Researcher: The target is a UPF0175 family protein from a Poribacteria bacterium: MDITLDLPSELAIPLSVAGYDGERLTEEVKQLLAVALFQRNVLSLGQAAKLAEMHLWDFIQLLSQQGVPIAEYDDEEIQQELESAEWLHQ

The starting nanobody, numbered sequentially along its chain, is: QVQLVESGGGLVRPGGSLRLSCAASGSTFTPNLMGWYRQAPGKQRELVARILKGGITNYADSVKGRFTISRDNAKNAVYLQMNSLKPEDTAVYYCNAIYFGPRSQSYWGQGTQVTVSS

This is the structural model for those sequences.
């Protein structure tokens, strides 16, 4: 699924000055959206990691840095998500 | 309040062994995920090994078969047995603990130096 963000053209210079090129902006949008959709229970842990284009372990680190709850996941559930995420990245 | 204290670093010859230890204090909860990361000068911090509360492990490819992670949940401690050490293993090793809780939190230790040199 492709989506397009229409940003006001006058933001190009401020974003460039802050070090945001299109690739970096895309990465950050995907990561921010993944965290938000995980918090809203729209996406599972593995699905959100896929949206963020991160390995599950790295996504767990991202959530923990931001204080996002992961309390509904025990070891067995994490293992199931790891197996799903590994398949999706093959 | 949660504090992680690493120990066991040092200088060792290639082919040698070291055992790193780290304990989490300041919480009554057991960390859901503990791990070891390392950072060599001029490089980004990278995963070495991690272990879930129930014992599921994950290792960087560069250390598989040489390093073993383990934990003692009663002590909130994690260990890294490092065998067959190579000069490229030289780095500062950091302990990490993550609590999933009702509020997820990640804590890092101050690091312990491991140097592998002739």
């Amino acid at each position: 699924m492709d989506i397009t963000l229409d940003l006001p053209s006058e933001l190009a210079i401020p974003l460039s000055v802050a070090g945001y090129d299109g690739e970096r902006l895309t990465e950050e949008v995907k990561q921010l959206l993944a965290v938000a959709l995980f918090q809203r229970n729209v996406l599972s842990l593995g699905q959100a990691a896929k949206l963020a284009e991160m390995h599950l372990w790295d996504f767990i680190q991202l959530l923990s840095q931001q204080g996002v709850p992961i309390a509904e996941y025990d070891d067995e559930e994490i293992q199931q998500e790891l197996e799903s995420a590994e398949w999706l990245h093959q | 309040q949660v504090q992680l204290v690493e120990s066991g670093g040092g200088l060792v010859r290639p082919g040698g062994s070291l055992r790193l230890s780290c304990a989490a204090s300041g919480s009554t909860f057991t960390p859901n995920l503990m791990g070891w990361y390392r950072q060599a000068p001029g490089k980004q911090r990278e995963l070495v090994a991690r272990i879930l509360k129930g014992g599921i492990t994950n290792y960087a490819d560069s250390v598989k078969g040489r390093f073993t992670i383990s934990r003692d949940n009663a002590k909130n401690a994690v260990y890294l047995q490092m065998n067959s050490l190579k000069p490229e293993d030289t780095a500062v090793y950091y302990c990490n603990a993550i609590y999933f809780g009702p509020r997820s939190q990640s804590y890092w230790g101050q690091g312990t130096q491991v140097t592998v040199s002739s």

Modeller: Every structure and binding effect here is computed, not measured.

Researcher: Binder Asn58 rests on target Trp57, and binder Phe100, in CDR3, contacts target Ile60, Ile70 and Ile78. Is p.Asn58Glu with p.Phe100Leu deleterious to binding?

Modeller: Yes, it is predicted to be deleterious, so the starting design remains the parent. No reliable bound arrangement emerges. Leucine may fill the isoleucine patch less well than a phenyl ring, but either mutation could be responsible.

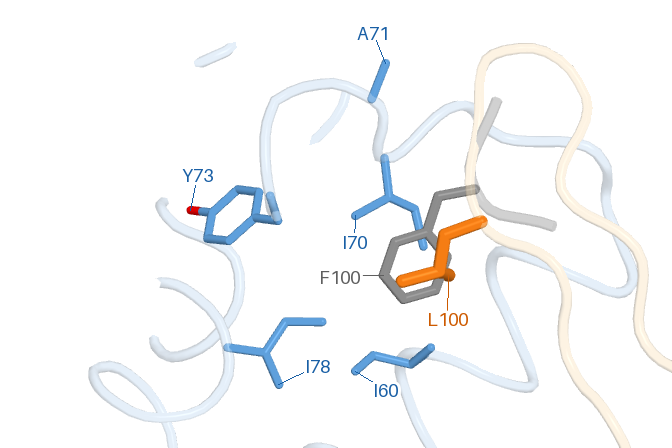
Binder p.Phe100Leu, with the old side chain gray and the new one orange, beside target Ile60, Ile70 and Ile78 in blue. The close-ups each come from a single predicted structure, whose polar contacts are dashed; some don't hold up in repeat predictions, and the text doesn't count them.

Researcher: Binder Leu33, in CDR1, also touches target Trp57. Does p.Leu33Gln, together with p.Phe100Asn at the isoleucine patch, disrupt association?

Modeller: Yes, predicted association is severely disrupted, and the binder's placement becomes uncertain. Both mutations bring polar amides to largely nonpolar surfaces, where shedding water is probably costly.

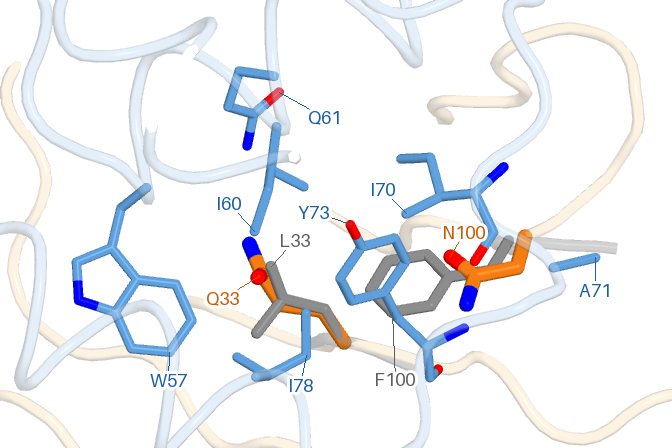
Binder p.Phe100Asn and p.Leu33Gln, overlaid on the parent's pose, with target Trp57, Ile60, Ile70 and Ile78.

Researcher: Binder Leu52, in CDR2, meets target Trp57, Asp75 and Ile78, while binder Ser106, in CDR3, meets target Ser64. Would p.Leu52Val with p.Ser106Leu help or hurt?

Modeller: The prediction is that it hurts badly, leaving no dependable complex. The shorter valine may fall short of its partners, though its effect cannot be separated from that of the bulkier residue at 106.

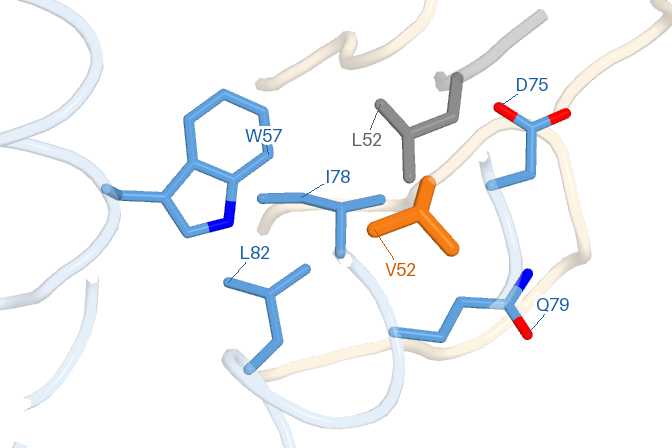
Binder p.Leu52Val beside target Trp57, Asp75 and Ile78.

Researcher: Binder Ile56, in CDR2, lies against target Asp75 and Gln79. Tighter or looser binding after p.Ile56Leu, with p.Ser106Pro next to target Ser64?

Modeller: Tighter, as modelled, and this becomes the parent. Binder Leu56 keeps target Gln79 and makes a backbone hydrogen bond to Asp75. Binder Pro106 touches target Ser64 and Gln65, although binder Phe100 loses target Ile78. Leucine's different branching may suit the target helix, and proline may stiffen CDR3, but neither is tested alone.

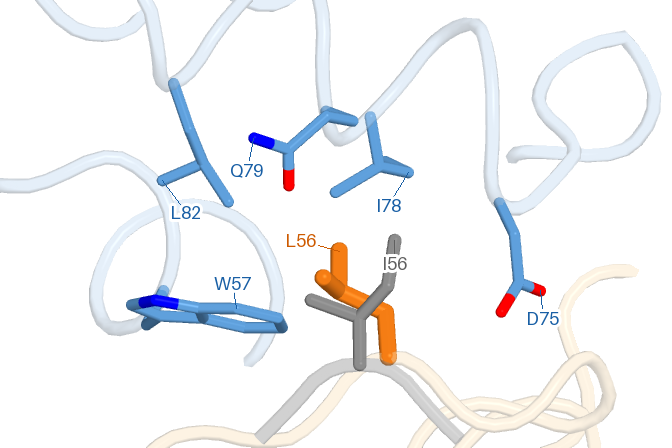
Binder p.Ile56Leu beside target Trp57, Asp75 and Gln79.

Researcher: The backbone of binder Gly54, in CDR2, hydrogen-bonds to target Asp75, and binder Ile98, in CDR3, contacts target Gln61 and Ser64. Describe how the variant with p.Gly54Leu and p.Ile98Leu binds compared with the parent.

Modeller: It is predicted to bind more tightly, and both mutations are kept. Binder Leu54 lies on target Asp75 and Glu76, while Leu98 retains the isoleucine's partners. Target Asp75 gains a hydrogen bond from binder Asn32, but loses its contact with binder Leu52 and its bonds to the Gly55 and Leu56 backbone. Binder Leu52 now reaches target Gln79, and binder Arg50 forms a salt bridge with target Asp58. The benefit may come from this wider resettling.

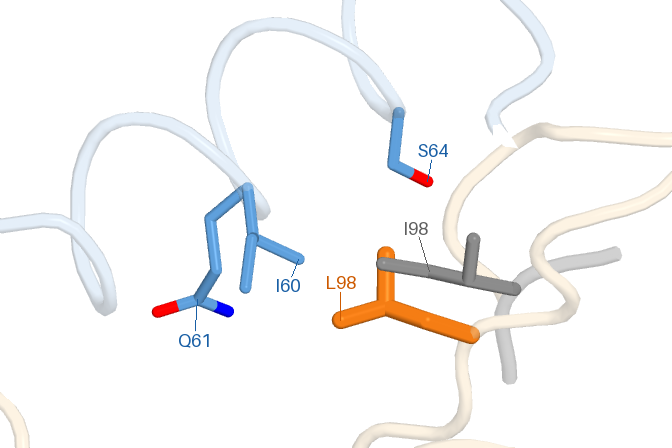
Binder p.Ile98Leu beside target Ile60, Gln61 and Ser64.

Researcher: With binder Leu54 lying on target Asp75 and Glu76, is p.Leu54Ser deleterious?

Modeller: Yes, it is computed to be deleterious. Binder Ser54 hydrogen-bonds to target Gln79, and binder Asn96 to target Gln61, but the backbone bond from binder Leu56 to target Gln79 disappears. The new polar contacts apparently do not repay that loss and the leucine's packing.

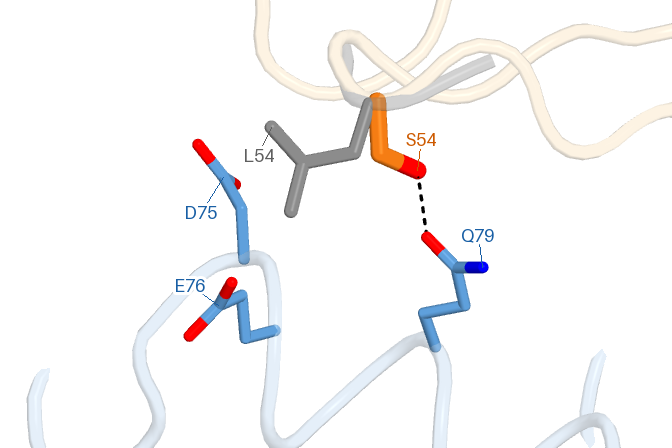
Binder p.Leu54Ser beside target Asp75, Glu76 and Gln79.

Researcher: Binder Arg50, in CDR2, lies against target Trp57 and pairs with Asp58. In this parent, binder Phe100 touches target Ile60, Ile70 and Ile78, with a backbone-to-backbone hydrogen bond to Ile70. Does p.Arg50Lys with p.Phe100Tyr disrupt association?

Modeller: Yes, modelled association suffers greatly, with no convincing docking. Lysine keeps the charge but lacks arginine's flat guanidinium group, and tyrosine brings a hydroxyl to a nonpolar patch. Either could matter.

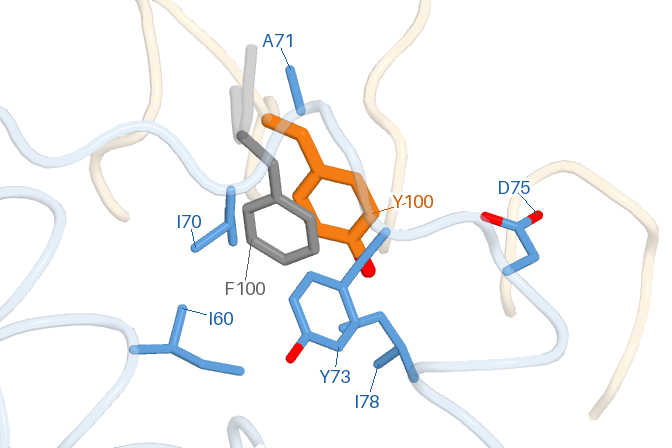
Binder p.Phe100Tyr beside target Ile60, Ile70 and Ile78.

Researcher: Binder Leu52 now sits among target Trp57, Ile78, Gln79 and Leu82. Would p.Leu52Glu, with p.Phe100Ile at the isoleucine patch, help or hurt?

Modeller: Hurt, and heavily, by prediction. The contacts cannot be trusted, but plausible causes are a charge in greasy surroundings and the loss of the aromatic ring's broad surface.

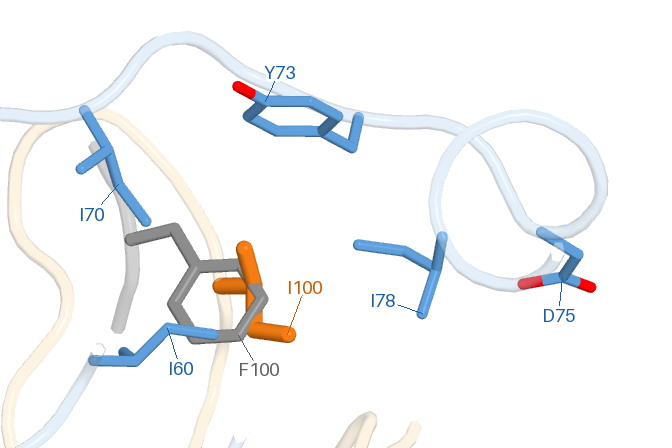
Binder p.Phe100Ile beside target Ile60, Ile70 and Ile78.

Researcher: Binder Pro106 contacts target Ser64 and Gln65, and binder Phe100 covers the isoleucines. Tighter or looser after p.Phe100Leu with p.Pro106Leu?

Modeller: Much looser in the prediction, with no settled binding geometry. Each replacement of Phe100 accompanies a loss, suggesting that its shape matters, but each comes with another mutation. Here, removing proline may also loosen the loop.

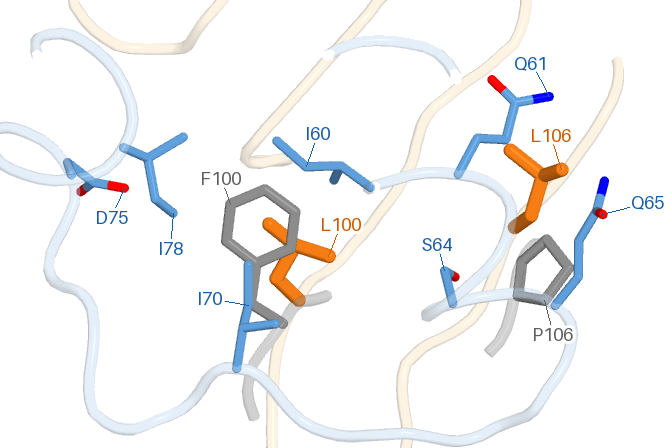
Binder p.Phe100Leu and p.Pro106Leu with target Ile60, Ser64, Gln65, Ile70 and Ile78.

Researcher: Back at binder Leu52, among target Trp57, Ile78, Gln79 and Leu82, is p.Leu52Arg alone deleterious?

Modeller: Yes, it is predicted to be strongly deleterious, and no credible complex results. A long, charged side chain probably cannot be accommodated in this mostly hydrophobic site.

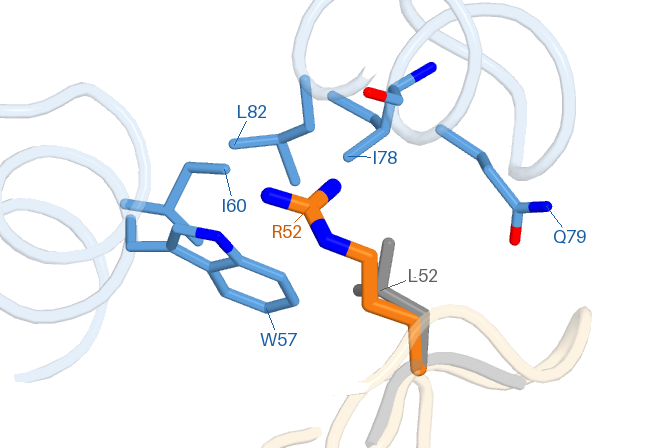
Binder p.Leu52Arg, overlaid on the parent's pose, with target Trp57, Ile78, Gln79 and Leu82.

Researcher: Binder Asn58, in CDR2, leans on target Trp57. Does p.Asn58Val disrupt association?

Modeller: Yes, computed association is badly disrupted, and the binder has no clear placement. The parent's contact does not explain so large an effect. Valine's branching or the missing amide might disturb the local structure.

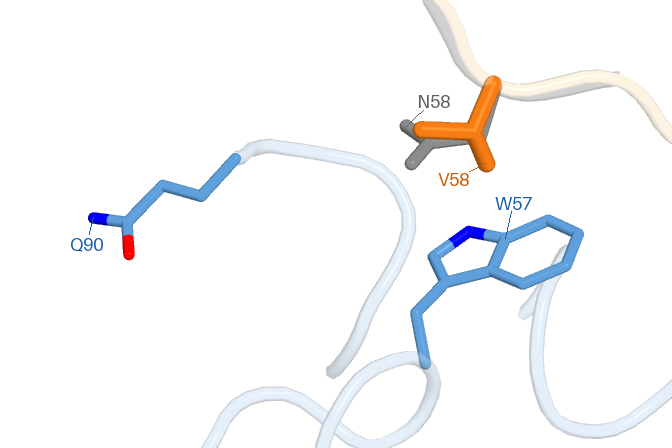
Binder p.Asn58Val, overlaid on the parent's pose, with target Trp57 and Gln90.

Researcher: Binder Lys53, in CDR2, touches target Asp75 and forms a salt bridge with it, as binder Arg50 does with target Asp58. Would p.Arg50Lys with p.Lys53Ser help or hurt?

Modeller: It is expected to hurt greatly, with no trustworthy arrangement to inspect. Serine cannot supply a salt bridge, and lysine may reproduce arginine's geometry poorly. Their separate costs are unknown.

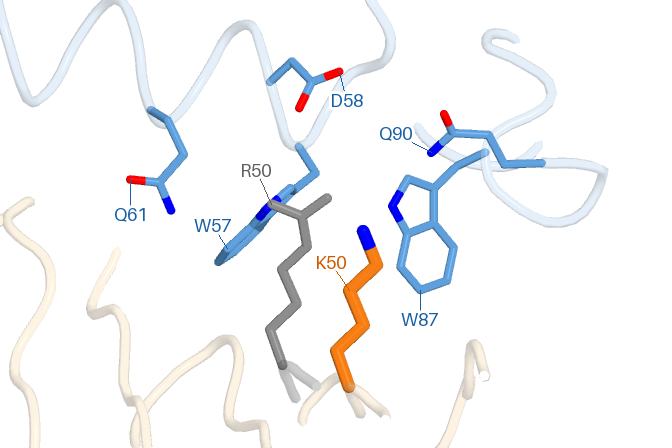
Binder p.Arg50Lys beside target Trp57, Asp58 and Gln61.

Researcher: Binder Leu56 contacts target Trp57, Gln79, Leu82 and Glu83, with a backbone bond to Gln79. Binder Leu98 contacts target Gln61 and Ser64. Tighter or looser after p.Leu56Thr with p.Leu98Thr?

Modeller: Far looser, as computed, and the interface is unresolved. Threonine is shorter and more polar than leucine, so packing may suffer in both CDR2 and CDR3.

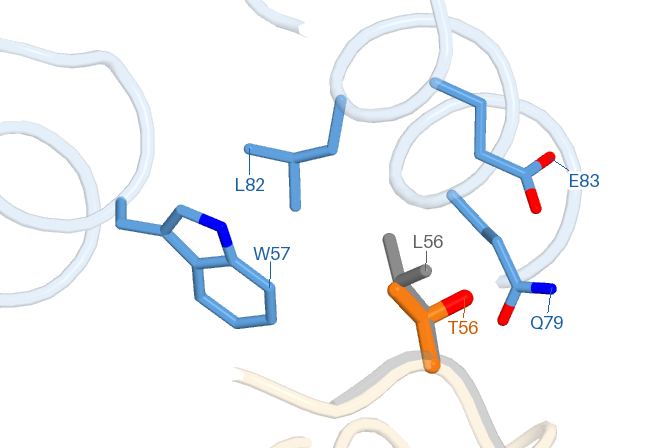
Binder p.Leu56Thr, overlaid on the parent's pose, with target Trp57, Gln79, Leu82 and Glu83.

Researcher: Binder Gln105, in CDR3, only grazes target Ser64, whereas binder Leu52 fills its site beside target Trp57. Describe how the variant with p.Leu52Gly and p.Gln105Leu compares with the parent.

Modeller: It is predicted to bind far more weakly, without a well-defined complex. Deleting the leucine side chain seems the likelier cause, though this trial does not isolate it.

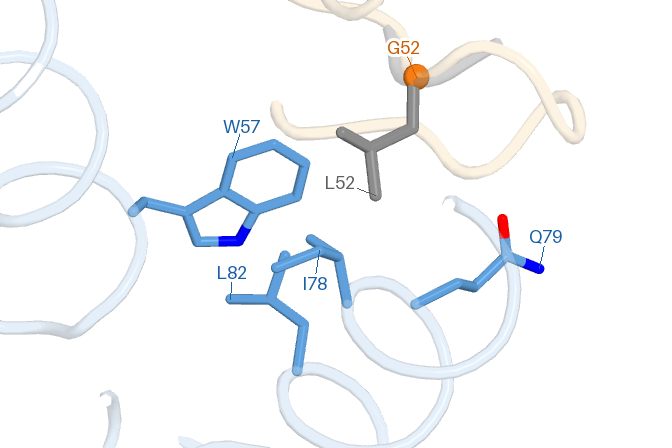
Binder p.Leu52Gly, overlaid on the parent's pose, with target Trp57, Ile78, Gln79 and Leu82.

Researcher: At that same site, is p.Leu52Glu deleterious by itself?

Modeller: Yes, severely so in the prediction, again with no reliable docking. Glutamate is thus damaging even with binder Phe100 intact. Since arginine fares similarly, the site appears to reject charge of either sign.

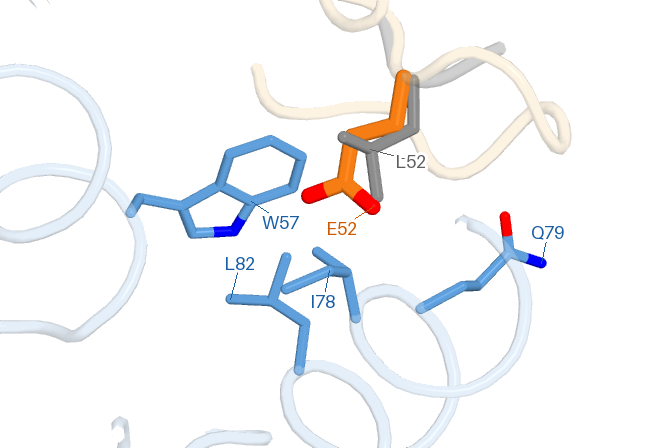
Binder p.Leu52Glu, overlaid on the parent's pose, with target Trp57, Ile78, Gln79 and Leu82.

Researcher: Binder Pro31, in CDR1, has no lasting contact with the target. Does p.Pro31Leu disrupt association?

Modeller: No, predicted association is promoted, and this becomes the parent. Leu31 makes no consistent contact either, but binder Asn96 gains a hydrogen bond to target Gln61, and binder Leu98 reaches target Ile60. The effect looks indirect: releasing proline's backbone constraint may let neighbouring loops settle better.

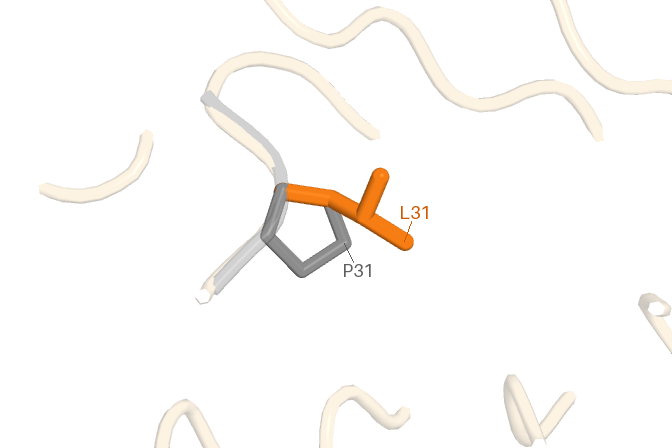
Binder p.Pro31Leu, with no target residue near enough to draw.

Researcher: Binder Leu98 now touches target Ile60, Gln61 and Ser64. Would p.Leu98Thr alone help or hurt?

Modeller: Hurt, according to the prediction. Binder Thr98 touches and hydrogen-bonds to target Ser64, but gives up target Ile60 and Gln61. Leucine's reach along this helix seems worth more than the added bond.

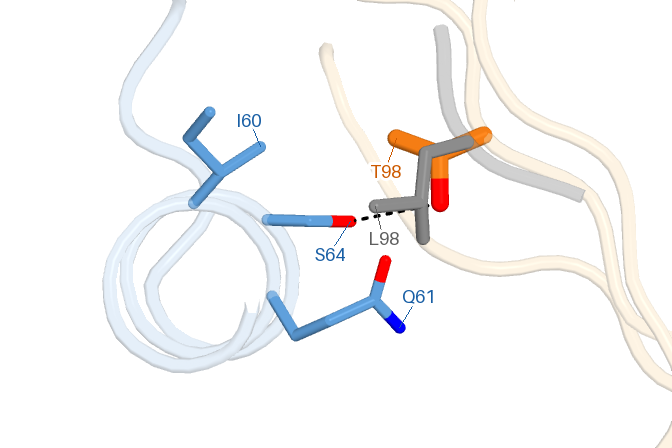
Binder p.Leu98Thr beside target Ile60, Gln61 and Ser64.

Researcher: Binder Leu56 still spans target Trp57, Gln79, Leu82 and Glu83, and binder Ser104, in CDR3, rests on Pro69 in a target loop. Tighter or looser after p.Leu56Ile with p.Ser104Gly?

Modeller: Much looser, as modelled. Binder Ile56 keeps target Trp57 and Gln79 but loses Leu82, Glu83 and the backbone bond. Binder Gly104 only brushes target Ser64 and Gly67, and binder Leu52 loses target Gln79. Packing thins in both loops, so both mutations may contribute.

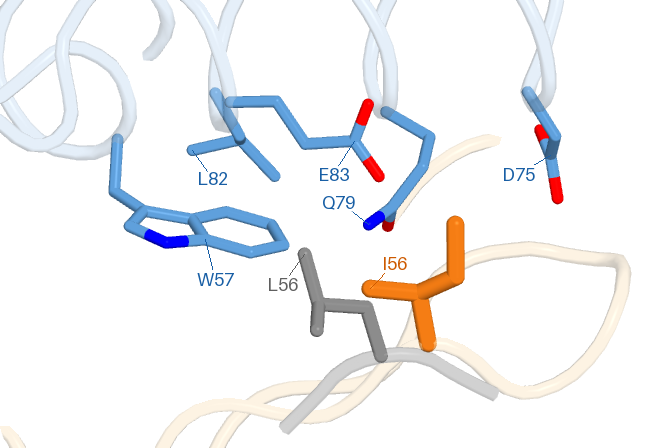
Binder p.Leu56Ile beside target Trp57, Gln79, Leu82 and Glu83.

Researcher: Binder Pro106 sits against target Ser64 and Gln65. Describe how the p.Pro106Asp variant binds compared with the parent.

Modeller: It is expected to bind more weakly, so the parent stands. Binder Asp106 keeps only target Gln65, although binder Phe100 gains a backbone-to-backbone bond with target Ala71, and binder Ser104 a hydrogen bond to target Ser64. Proline's packing and rigidity probably outweigh those gains.

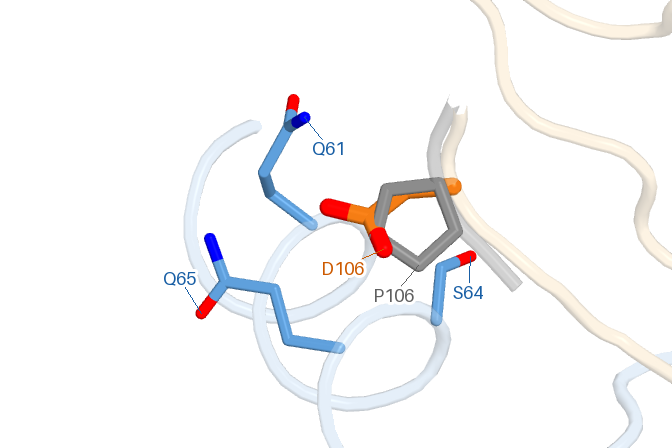
Binder p.Pro106Asp beside target Gln61, Ser64 and Gln65.

Researcher: Which design is best overall?

Modeller: The one carrying p.Pro31Leu, p.Gly54Leu, p.Ile56Leu, p.Ile98Leu and p.Ser106Pro. It is predicted to bind far better than the start, with a confidently modelled interface: QVQLVESGGGLVRPGGSLRLSCAASGSTFTLNLMGWYRQAPGKQRELVARILKLGLTNYADSVKGRFTISRDNAKNAVYLQMNSLKPEDTAVYYCNALYFGPRSQPYWGQGTQVTVSS

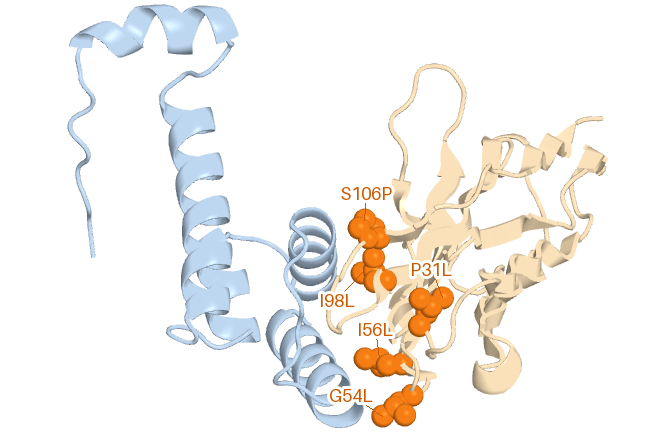
The whole final complex, with the target pale blue, the binder pale orange and the side chains that differ from the start as orange spheres.

Researcher: What does this target want from a binder?

Modeller: The predictions favor closely fitted hydrophobic side chains. Binder Leu52 and Leu56 cover the surface around target Trp57, Gln79 and Leu82, binder Leu54 lies over target Asp75 and Glu76, and binder Leu98 and Pro106 follow the target helix from Ile60 to Gln65. Binder Phe100 occupies the isoleucine patch. Single mutations support the choices at 52, 54, 98 and 106, while the evidence for 56 and 100 comes only from pairs.

Around that core, they favor keeping binder Asn58 against target Trp57 and, less certainly, the salt bridges from binder Arg50 and Lys53 to target Asp58 and Asp75. Away from direct contact, leucine is preferred to proline at binder position 31. They argue against charge at 52, valine at 58, and trading packing for small polar side chains at 54, 98 or 106, even when new hydrogen bonds appear.